# Editing a nanobody against SprT

Our target is the protein SprT from Salmonella paratyphi C.

Target sequence: MKTPRLPIAIQQAVMRRLRENLAQANLKLDRHYPEPKLVYTQRGTSAGTAWLESYEIRLNPVLLLENIDTFIAEVVPHELAHLLVWKHFGRKAPHGKEWKWMMESVLGVPARRTHQFALQSVRRNTFPYHCQCQQNQLTVRRHNRVVRGEAVYRCVHCGEPLVAG

Starting nanobody, numbered sequentially along the chain: EVQVVESGGGLVQPGGSLRLSCAASGFTFPFSALLIAWYRQAPGNQHERVAIILPGGRTYYRDSVKGRFTISRDNAKNTGYLQMNSLKSEDTAVYYCATQEKYYSGDYVELKYWGQGTQVTVSS

Predicted complex (target, then binder):
């Protein structure tokens, strides 16, 4: 799978937003949380992911190039907030009270769980599924198999069947 | 056609040990590319996962068995193992080995192939 090339100016704008958000959070929380690693390896319809144990943000370069201003303004703080919640409170529900507080009160960004982007280059619909420990996105094919009773998908971490929603 | 067969169950006293084996055959992929999971079911309960080992060797354990059970694999023999030490009466169950049809990337899996199970009974 090839990663599209990102102009240096866009990469610099992403890092400026990250550092601004991190500095604001450290000031408000009276902490010195480190700068996370940031890479452009996220694929599919997800705008980005926060990888807690590696302290890493992965951004989708296709969605970034199609939605530059919105992506930088919303996705960067969204993923940073997941890492900060983990550092500050430990492992919590991904979009729970702690994440919402971090977004709105600490970072000053509306706590929207989903992003509306133009998906011209990515033509997959996915369906949200969850277990007690995490949320996953299933493809249309996998979702239809669950609805038809043809498959059960299980979390690798906790072992429980995934449930729609 | 993929098959998995468990062995090594039996009757043991509390504090004892057993080693379960999961022999796998019929794959169209190398065995090293598949995960191996151990589940168990006691009468009146639903299946619960005991342990899982991924192709890269990463493992996850149910909290109640951490420190007592060790999952492992021997890719040359197409076999997975569950070493169960310090057994307790609550470990009494039928133990099942399970694996996937094909490799899935990411954080979830479909476990399509299950063995017939091997009984483990912990009784004084």
């Amino acid at each position: 799978m090839k990663t599209p090339r990102l102009p240096i100016a866009i990469q610099q704008a992403v890092m400026r937003r990250l550092r601004e958000n991190l500095a604001q959070a450290n000031l408000k929380l009276d902490r010195h949380y480190p700068e996370p690693k940031l890479v452009y390896t996220q694929r599919g319809t997800s705008a980005g992911t926060a990888w807690l144990e590696s302290y890493e943000i992965r951004l989708n370069p296709v969605l970034l190039l199609e939605n530059i201003d919105t992506f930088i303004a919303e996705v960067v703080p969204h993923e940073l907030a997941h890492l900060l919640v983990w550092k500050h409170f430990g492992r919590k529900a991904p979009h729970g009270k702690e994440w919402k507080w971090m977004m709105e009160s600490v970072l000053g960004v509306p706590a929207r769980r989903t992003h509306q982007f133009a998906l011209q280059s990515v033509r997959r619909n996915t369906f949200p599924y969850h277990c007690q420990c995490q949320q996953n996105q299933l493809t249309v094919r996998r979702h239809n198999r669950v609805v038809r009773g043809e498959a059960v998908y299980r979390c690798v971490h906790c072992g429980e069947p995934l449930v729609a929603g | 056609e993929v098959q998995v067969v468990e062995s090594g169950g039996g009757l043991v006293q509390p504090g004892g040990s057993l080693r379960l084996s999961c022999a796998a055959s019929g794959f169209t992929f190398p065995f090293s590319a598949l995960l191996i999971a151990w589940y168990r079911q006691a009468p009146g309960n639903q299946h619960e996962r005991v342990a899982i080992i991924l192709p890269g060797g990463r493992t996850y354990y149910r909290d109640s068995v951490k420190g007592r059970f060790t999952i492992s694999r021997d890719n040359a023999k197409n076999t997975g193992y569950l070493q169960m030490n310090s057994l307790k009466s609550e470990d009494t169950a039928v133990y099942y080995c399970a694996t996937q049809e094909k490799y899935y990337s990411g954080d979830y899996v479909e476990l399509k192939y299950w063995g017939q199970g091997t009984q483990v009974t912990v009784s004084s």

Every structure and every effect we discuss comes from a computed prediction, not a measurement.

## 1. Y108E and E110W

Swapped into the starting nanobody, our first baseline, Y108E and E110W are predicted to impair binding. Both sit in CDR3. Our Tyr108 lies against target Asn136, Leu138, Arg142, Tyr153 and Leu162, while our Glu110 forms a salt bridge with target Arg145. The edited nanobody cannot be placed reliably, so we can only infer that losing the ring, the salt bridge or both is costly. We keep the baseline.

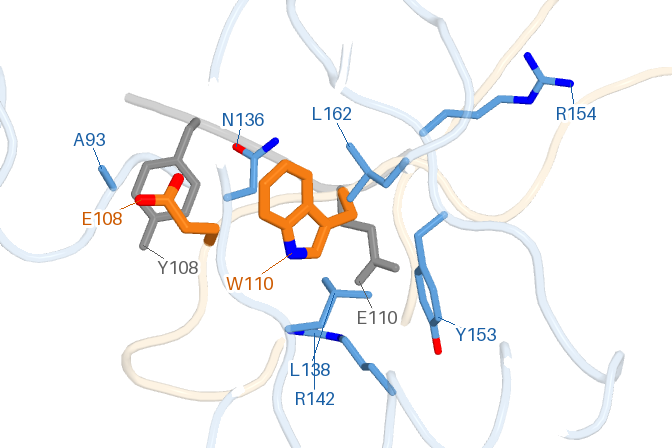
Y108E and E110W near target Leu138, Arg142 and Tyr153, with old side chains gray, new ones orange and target residues blue. The close-ups each come from a single predicted structure, whose polar contacts are dashed; a bond that most other predictions lack is treated as absent in the text.

## 2. P30G, D107N and Y108F

Against SprT, P30G, D107N and Y108F make for a better predicted binder. Our Phe108 keeps the tyrosine's neighbors without its hydrogen bond to target Arg142, suggesting the ring is what matters. Our Asn107 retains backbone bonds to target Gln134 and Val156 but lets go of His157. Position 30, in CDR1, makes no lasting contact either way. The pose moves, and we cannot credit any single edit. All three enter the baseline.

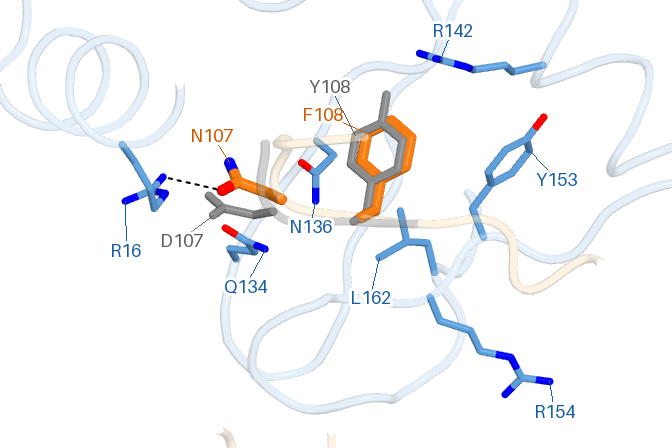
Y108F and D107N with target Gln134, Asn136, Arg142 and Tyr153.

## 3. S32Q and Y60S

We check S32Q and Y60S in silico, and they look like a downgrade. In CDR2, our Tyr60 rests on target Val156 and His157; serine offers only a hydrogen bond to the His157 backbone. Our framework Arg49 also loses its bonds to the backbone of target Cys155 through His157, turning to Cys158. In CDR1, Gln32 reaches target Pro4 through Pro7, apparently without compensating. The baseline stays.

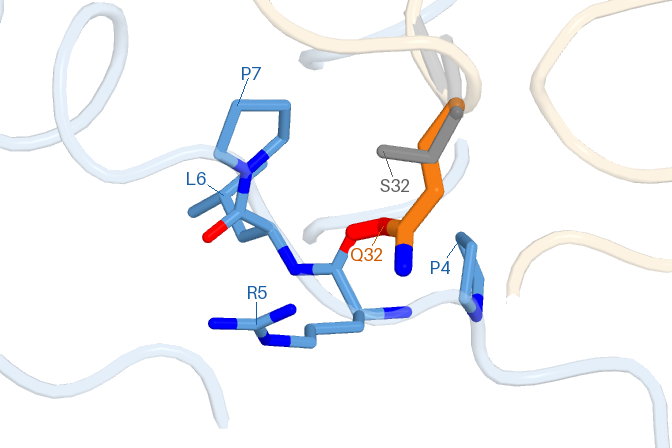
S32Q beside target Pro4, Arg5, Leu6 and Pro7.

## 4. L35P, E101D and G106P

The variant with L35P, E101D and G106P is expected to bind about as well as the baseline. Our positions 35 and 101 have no steady partner before or after. In a shifted pose, our Pro106 meets target Ile68 and our Arg58 pairs with target Asp69, while our Leu111 leaves target Arg154. Perhaps gains and losses cancel. We carry nothing forward.

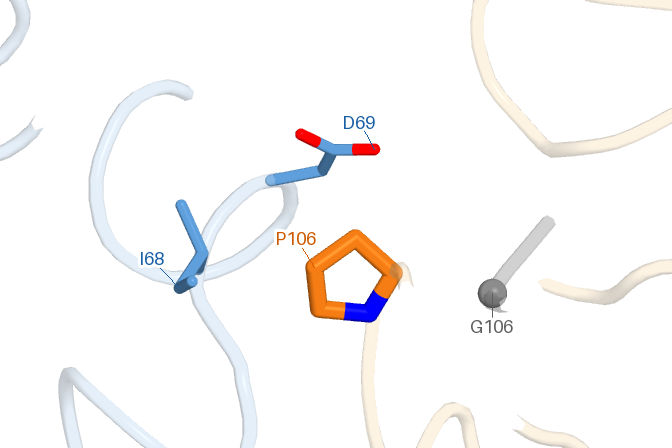
G106P with target Ile68 and Asp69.

## 5. F29S and E101D

Introduced into the baseline, F29S and E101D leave predicted binding essentially unchanged. Neither position, one in CDR1 and one in CDR3, holds on to the target with either side chain, which fits the result. The pose does move, bringing in target Lys37 and Glu53, but to no evident benefit. We leave both edits behind.

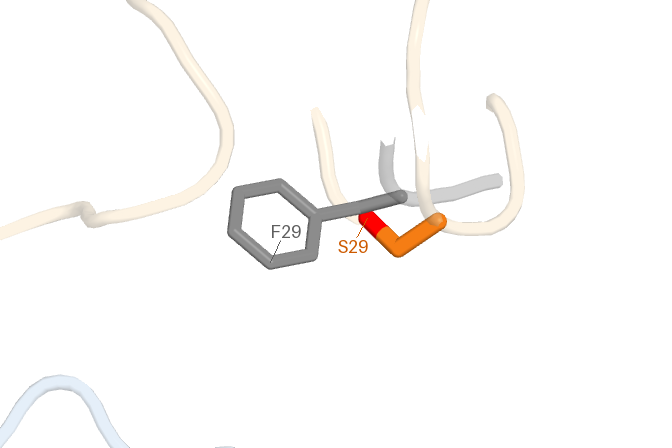
F29S, with no target residue close enough to draw.

## 6. F29S, Y103E and G106P

Together, F29S, Y103E and G106P make for a slightly better predicted binder. Look at CDR3 position 103: tyrosine has no steady partner, whereas glutamate forms salt bridges with target Arg141 and Arg142 and hydrogen-bonds to Tyr153. Our Ser29 stays unengaged, and Pro106 only grazes target Val156. An acid beside a basic patch is a plausible explanation, though the edits arrive together. This becomes our baseline.

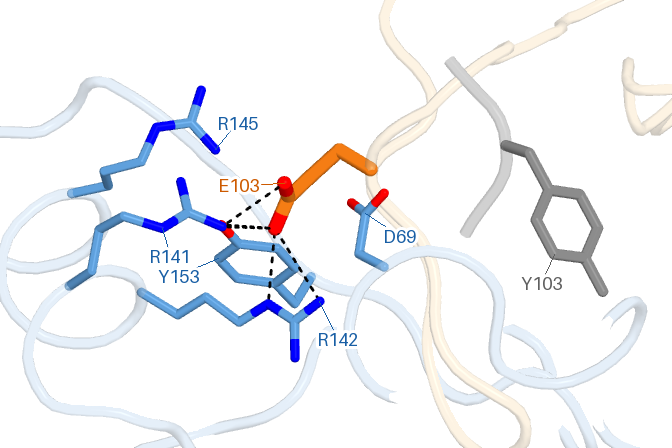
Y103E with target Arg141, Arg142, Arg145 and Tyr153.

## 7. S32I and N107I

In silico, S32I and N107I look like a step down. Our Ile107 keeps the backbone bond to target Val156 and touches Ala73, and our Ile32 finds target Lys28. Meanwhile, our Phe108 loses target Asn136, and our framework Tyr39 loses its bond to target Gly159. The new hydrophobic contacts may come at the expense of the main site. We discard both edits.

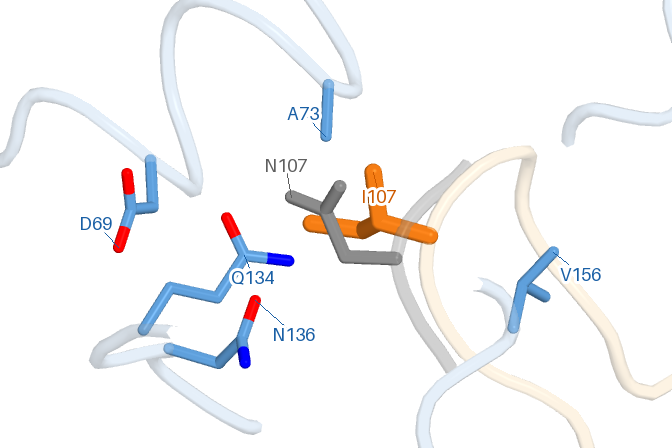
N107I with target Ala73, Gln134, Asn136 and Val156.

## 8. Y60I, E103Y and F108Y

With Y60I, E103Y and F108Y, predicted binding should roughly match the baseline. Our Ile60 holds target Val156 but not His157. Our Tyr103 trades the salt bridges for contacts with target Glu66 through Ile68, and our Tyr108 regains the hydrogen bond to target Arg142. So in this company, the salt bridges seem replaceable. The baseline is unchanged.

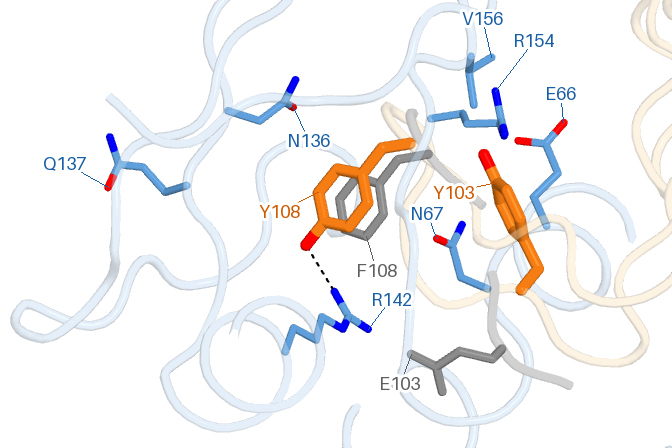
F108Y and E103Y with target Glu66, Asn67, Asn136 and Arg142.

## 9. S29F, E103Y and F108Y

Placed in the baseline, S29F, E103Y and F108Y weaken computed binding. Our Tyr103 again gives up the salt bridges, now touching target Asp69 and Ala73, while our Tyr108 stays seated. The pose changes, with our Phe29 against target Glu104 and Pro110. Two edits are shared with design 8, and the contacts don't clearly explain the different outcome. We adopt none.

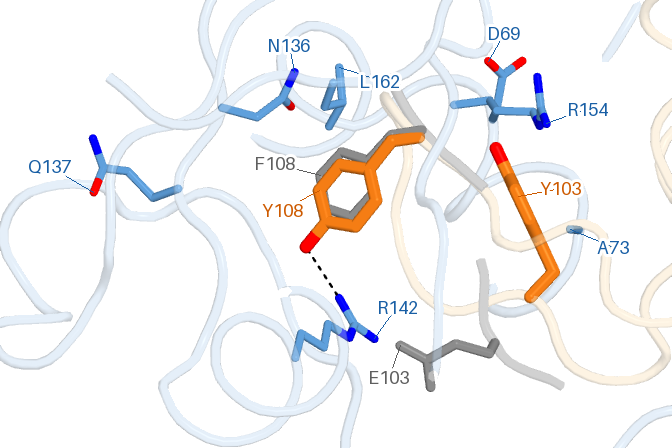
F108Y and E103Y with target Asp69, Ala73, Asn136 and Arg142.

## 10. E103Y, Y104P and P106G

Against the target, E103Y, Y104P and P106G give a binder of about the same predicted strength. Our position 103 swaps its salt bridges for target Thr70, and our Pro104 settles against target Arg142. As the pose shifts, the backbone of our Gly106 bonds to target Asn67, Asp69 and Thr70. Glycine's flexibility may allow this alternative fit, but we stay with the baseline.

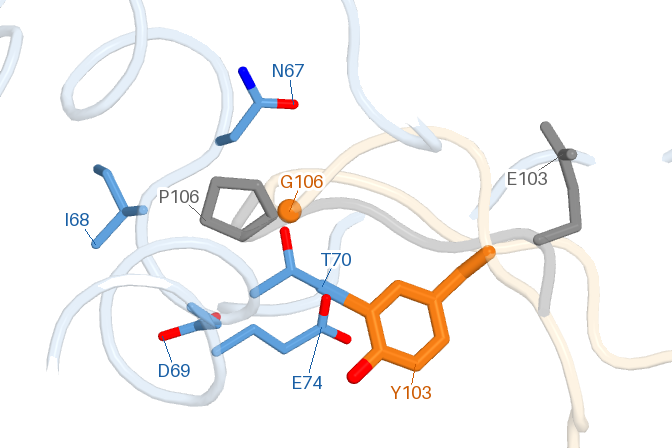
E103Y and P106G with target Asn67, Asp69 and Thr70.

## 11. L35P and Y104P

We check L35P and Y104P computationally, and they look like an upgrade. Neither proline makes a steady contact. Elsewhere, our Ser105 gains a hydrogen bond to target Arg142 and our Val109 leans on target Arg154, although Glu103 loses its salt bridges and our Lys112 nears the like-charged target Arg145.

Proline restricts the backbone, so we might infer a change in loop shape. Each edit has appeared in a neutral design, so context probably matters. Both join the baseline.

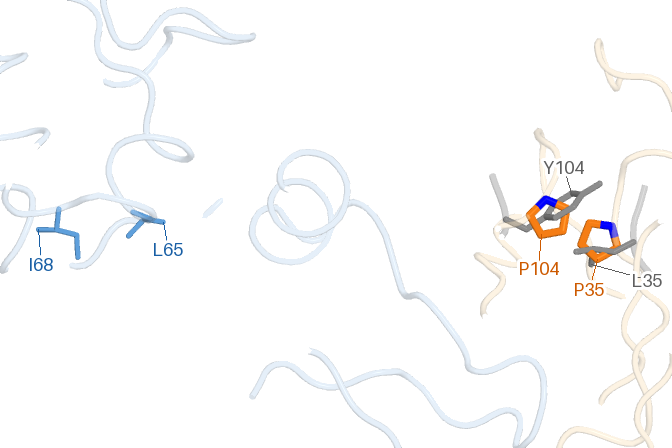
Y104P and L35P with target Leu65 and Ile68.

## 12. I52L, Y60I and N107L

The variant with I52L, Y60I and N107L is expected to bind less tightly than the baseline. Around target Val156, our CDR2 contacts change: Leu52 moves in, Leu54 lets go, and Ile60 only brushes the surface that tyrosine covers. Our Leu107 keeps its backbone pairing, but Ser105 loses target Arg142. Poorer coverage of target Val156 and His157 may contribute. The baseline stands.

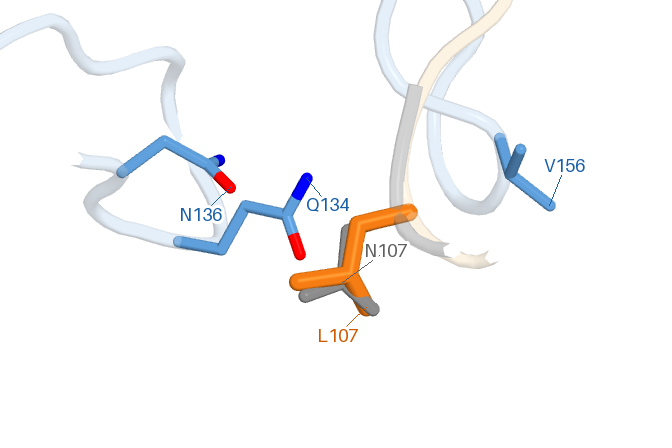
N107L with target Gln134, Asn136 and Val156.

## 13. Y60M, S105D and F108H

Swapped in, Y60M, S105D and F108H impair modelled binding. Our Asp105 gains a salt bridge with target Arg142, and our His108 hydrogen-bonds to target Asn136 and Arg142. Why isn't that enough? Histidine is smaller and more polar than phenylalanine, and may suit target Leu138 and Leu162 less well. Our Met60 also drops target His157. We keep none of these edits.

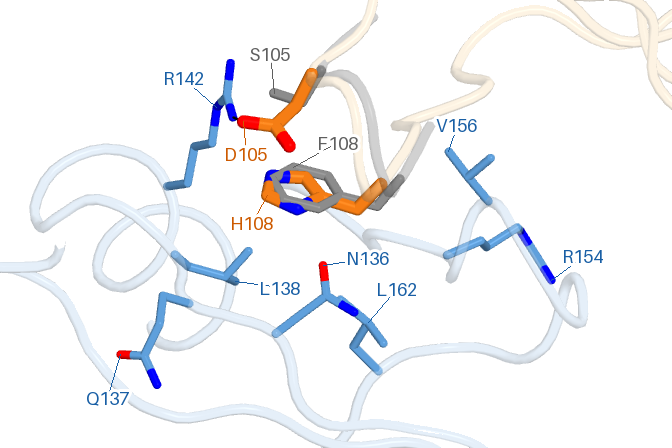
F108H and S105D with target Asn136, Leu138, Arg142 and Leu162.

## 14. R58M, N107Q and F108W

Against SprT, R58M, N107Q and F108W make for a worse predicted binder. Our Trp108 has the same neighbors as phenylalanine, our Gln107 reaches target Gln116, and Met58 in CDR2 meets target Arg113 and Thr114. But our Leu54 and Ser105 lose target Val156 and Arg142, respectively. Added bulk in CDR3 may disturb the fit, though no edit is isolated. We retain the baseline.

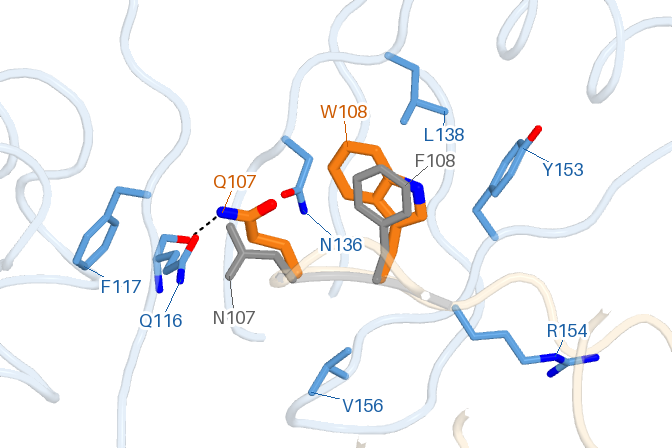
F108W and N107Q with target Gln116, Asn136, Leu138 and Tyr153.

## 15. Y60I, N107Y and V109I

Checked in silico, Y60I, N107Y and V109I look like a large downgrade. Our Tyr107 reaches target Thr49, Glu79, His95 and Thr114, and our Ile109 preserves valine's contacts with target Arg154. The losses are spread out: our Ile60, Arg49, Leu54 and Ser105 release target His157, Cys155, Val156 and Arg142, respectively. Accommodating a big ring at 107 may loosen the main site. We set this design aside.

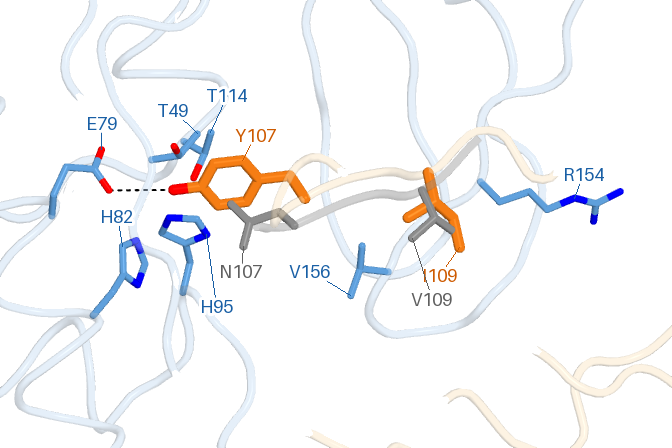
N107Y and V109I with target Thr49, Glu79, His95 and Arg154.

## 16. P106K and F108Y

The P106K and F108Y variant should, by prediction, bind about as well as the baseline. Our Lys106, like proline, only skims target Val156. Our Tyr108 keeps the ring's contacts and adds the hydrogen bond to target Arg142, with no net gain. Either ring appears acceptable here, which cautions us against crediting Y108F alone for design 2. The baseline stays.

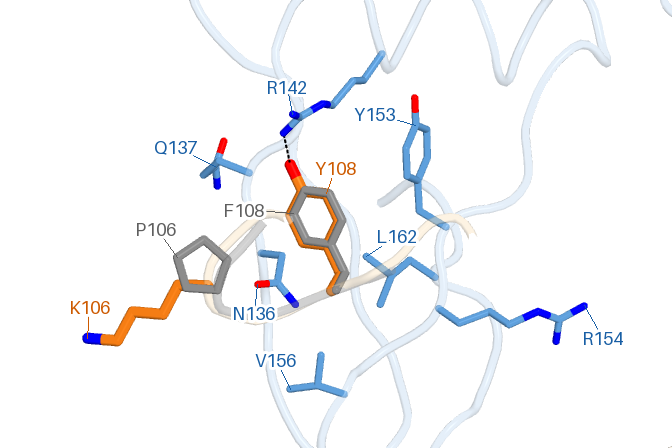
F108Y and P106K with target Arg142, Tyr153, Val156 and Leu162.

## 17. N107W, V109Q and E110Q

Built into the baseline, N107W, V109Q and E110Q severely impair predicted binding. No trustworthy pose emerges, so consider what changes. Our positions 107 and 109, which pair with the backbone of target Val156 and Arg154, both grow, and our position 110 loses the charge that complements target Arg145. Any of these could be responsible, and we take none forward.

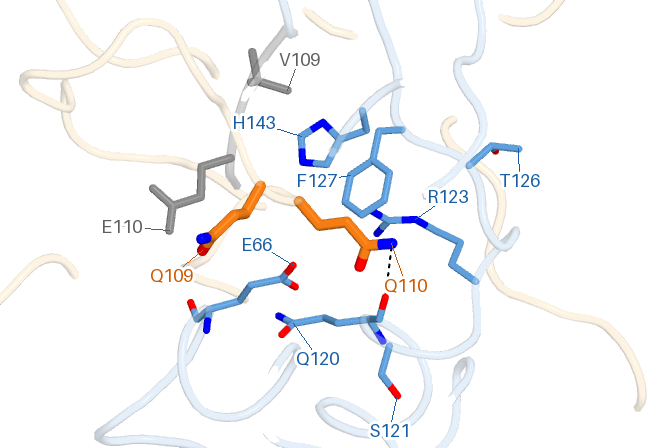
E110Q and V109Q with target Gln120, Arg123, Phe127 and His143.

## 18. I52F, P106Y and V109T

Together, I52F, P106Y and V109T make for a weaker predicted binder. Our Phe52 contacts target Val156, and our Tyr106 reaches target Ala13, Arg16, Arg17 and Ile72. Our Thr109 keeps the backbone bond to target Arg154 but no longer nestles against it, and Ser105 loses target Arg142. Again, new contacts elsewhere seem not to repay losses at the main site. The baseline holds.

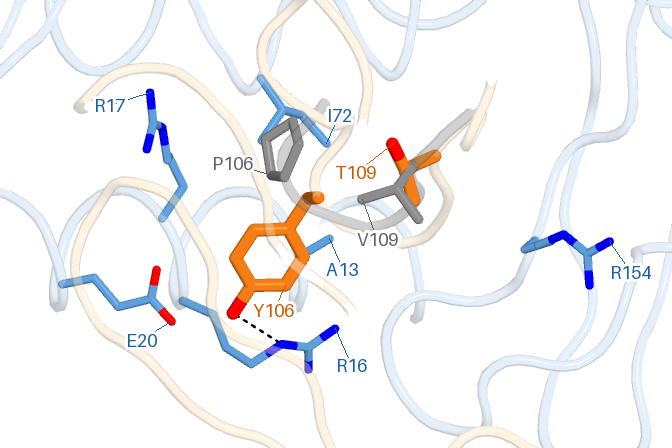
P106Y and V109T with target Ala13, Arg16, Arg17, Ile72 and Arg154.

## What SprT wants from a binder

Our best overall is design 11, carrying F29S, P30G, L35P, Y103E, Y104P, G106P, D107N and Y108F. Its predicted binding is far better than the starting nanobody's, and its modelled interface is moderately confident.

Final sequence: EVQVVESGGGLVQPGGSLRLSCAASGFTSGFSALPIAWYRQAPGNQHERVAIILPGGRTYYRDSVKGRFTISRDNAKNTGYLQMNSLKSEDTAVYYCATQEKEPSPNFVELKYWGQGTQVTVSS

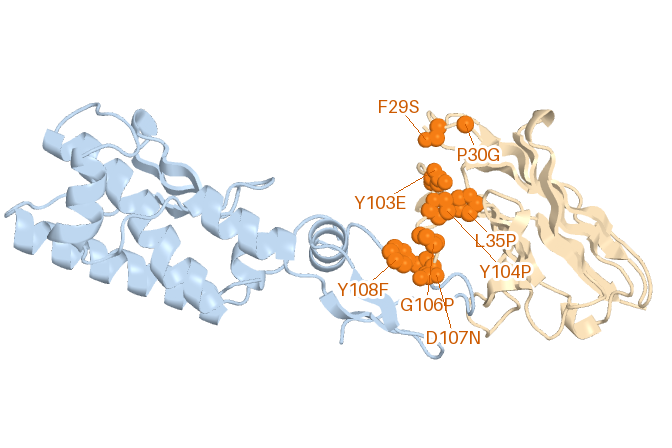
The final complex, with the target pale blue, the binder pale orange and side chains that differ from the start as orange spheres.

So what do we take home? The predictions favor a binder that grips the target loop from Tyr153 to Leu162. In our CDR3, positions 107 and 109 pair backbone to backbone with that loop, and favor compact asparagine and valine. Between them, position 108 wants phenylalanine or tyrosine against target Leu138, Tyr153 and Leu162. Our Glu110 supplies an acid for target Arg145, and our Ser105 a hydrogen bond for target Arg142.

Outside CDR3, our Arg49 bonds to the loop's backbone, while our hydrophobic Leu54 and aromatic Tyr60 cover target Val156. Most designs replacing Tyr60 fare worse, though one ties. The predictions also favor prolines at our positions 35 and 104 together, perhaps for loop shape.

Because the edits come in groups, our cautions are inferences. The predictions argue against larger side chains at binder position 107, against glutamate, histidine or tryptophan at 108, and against replacing Val109 or Glu110. Above all, they favor preserving the grip on that loop over collecting new contacts elsewhere on SprT.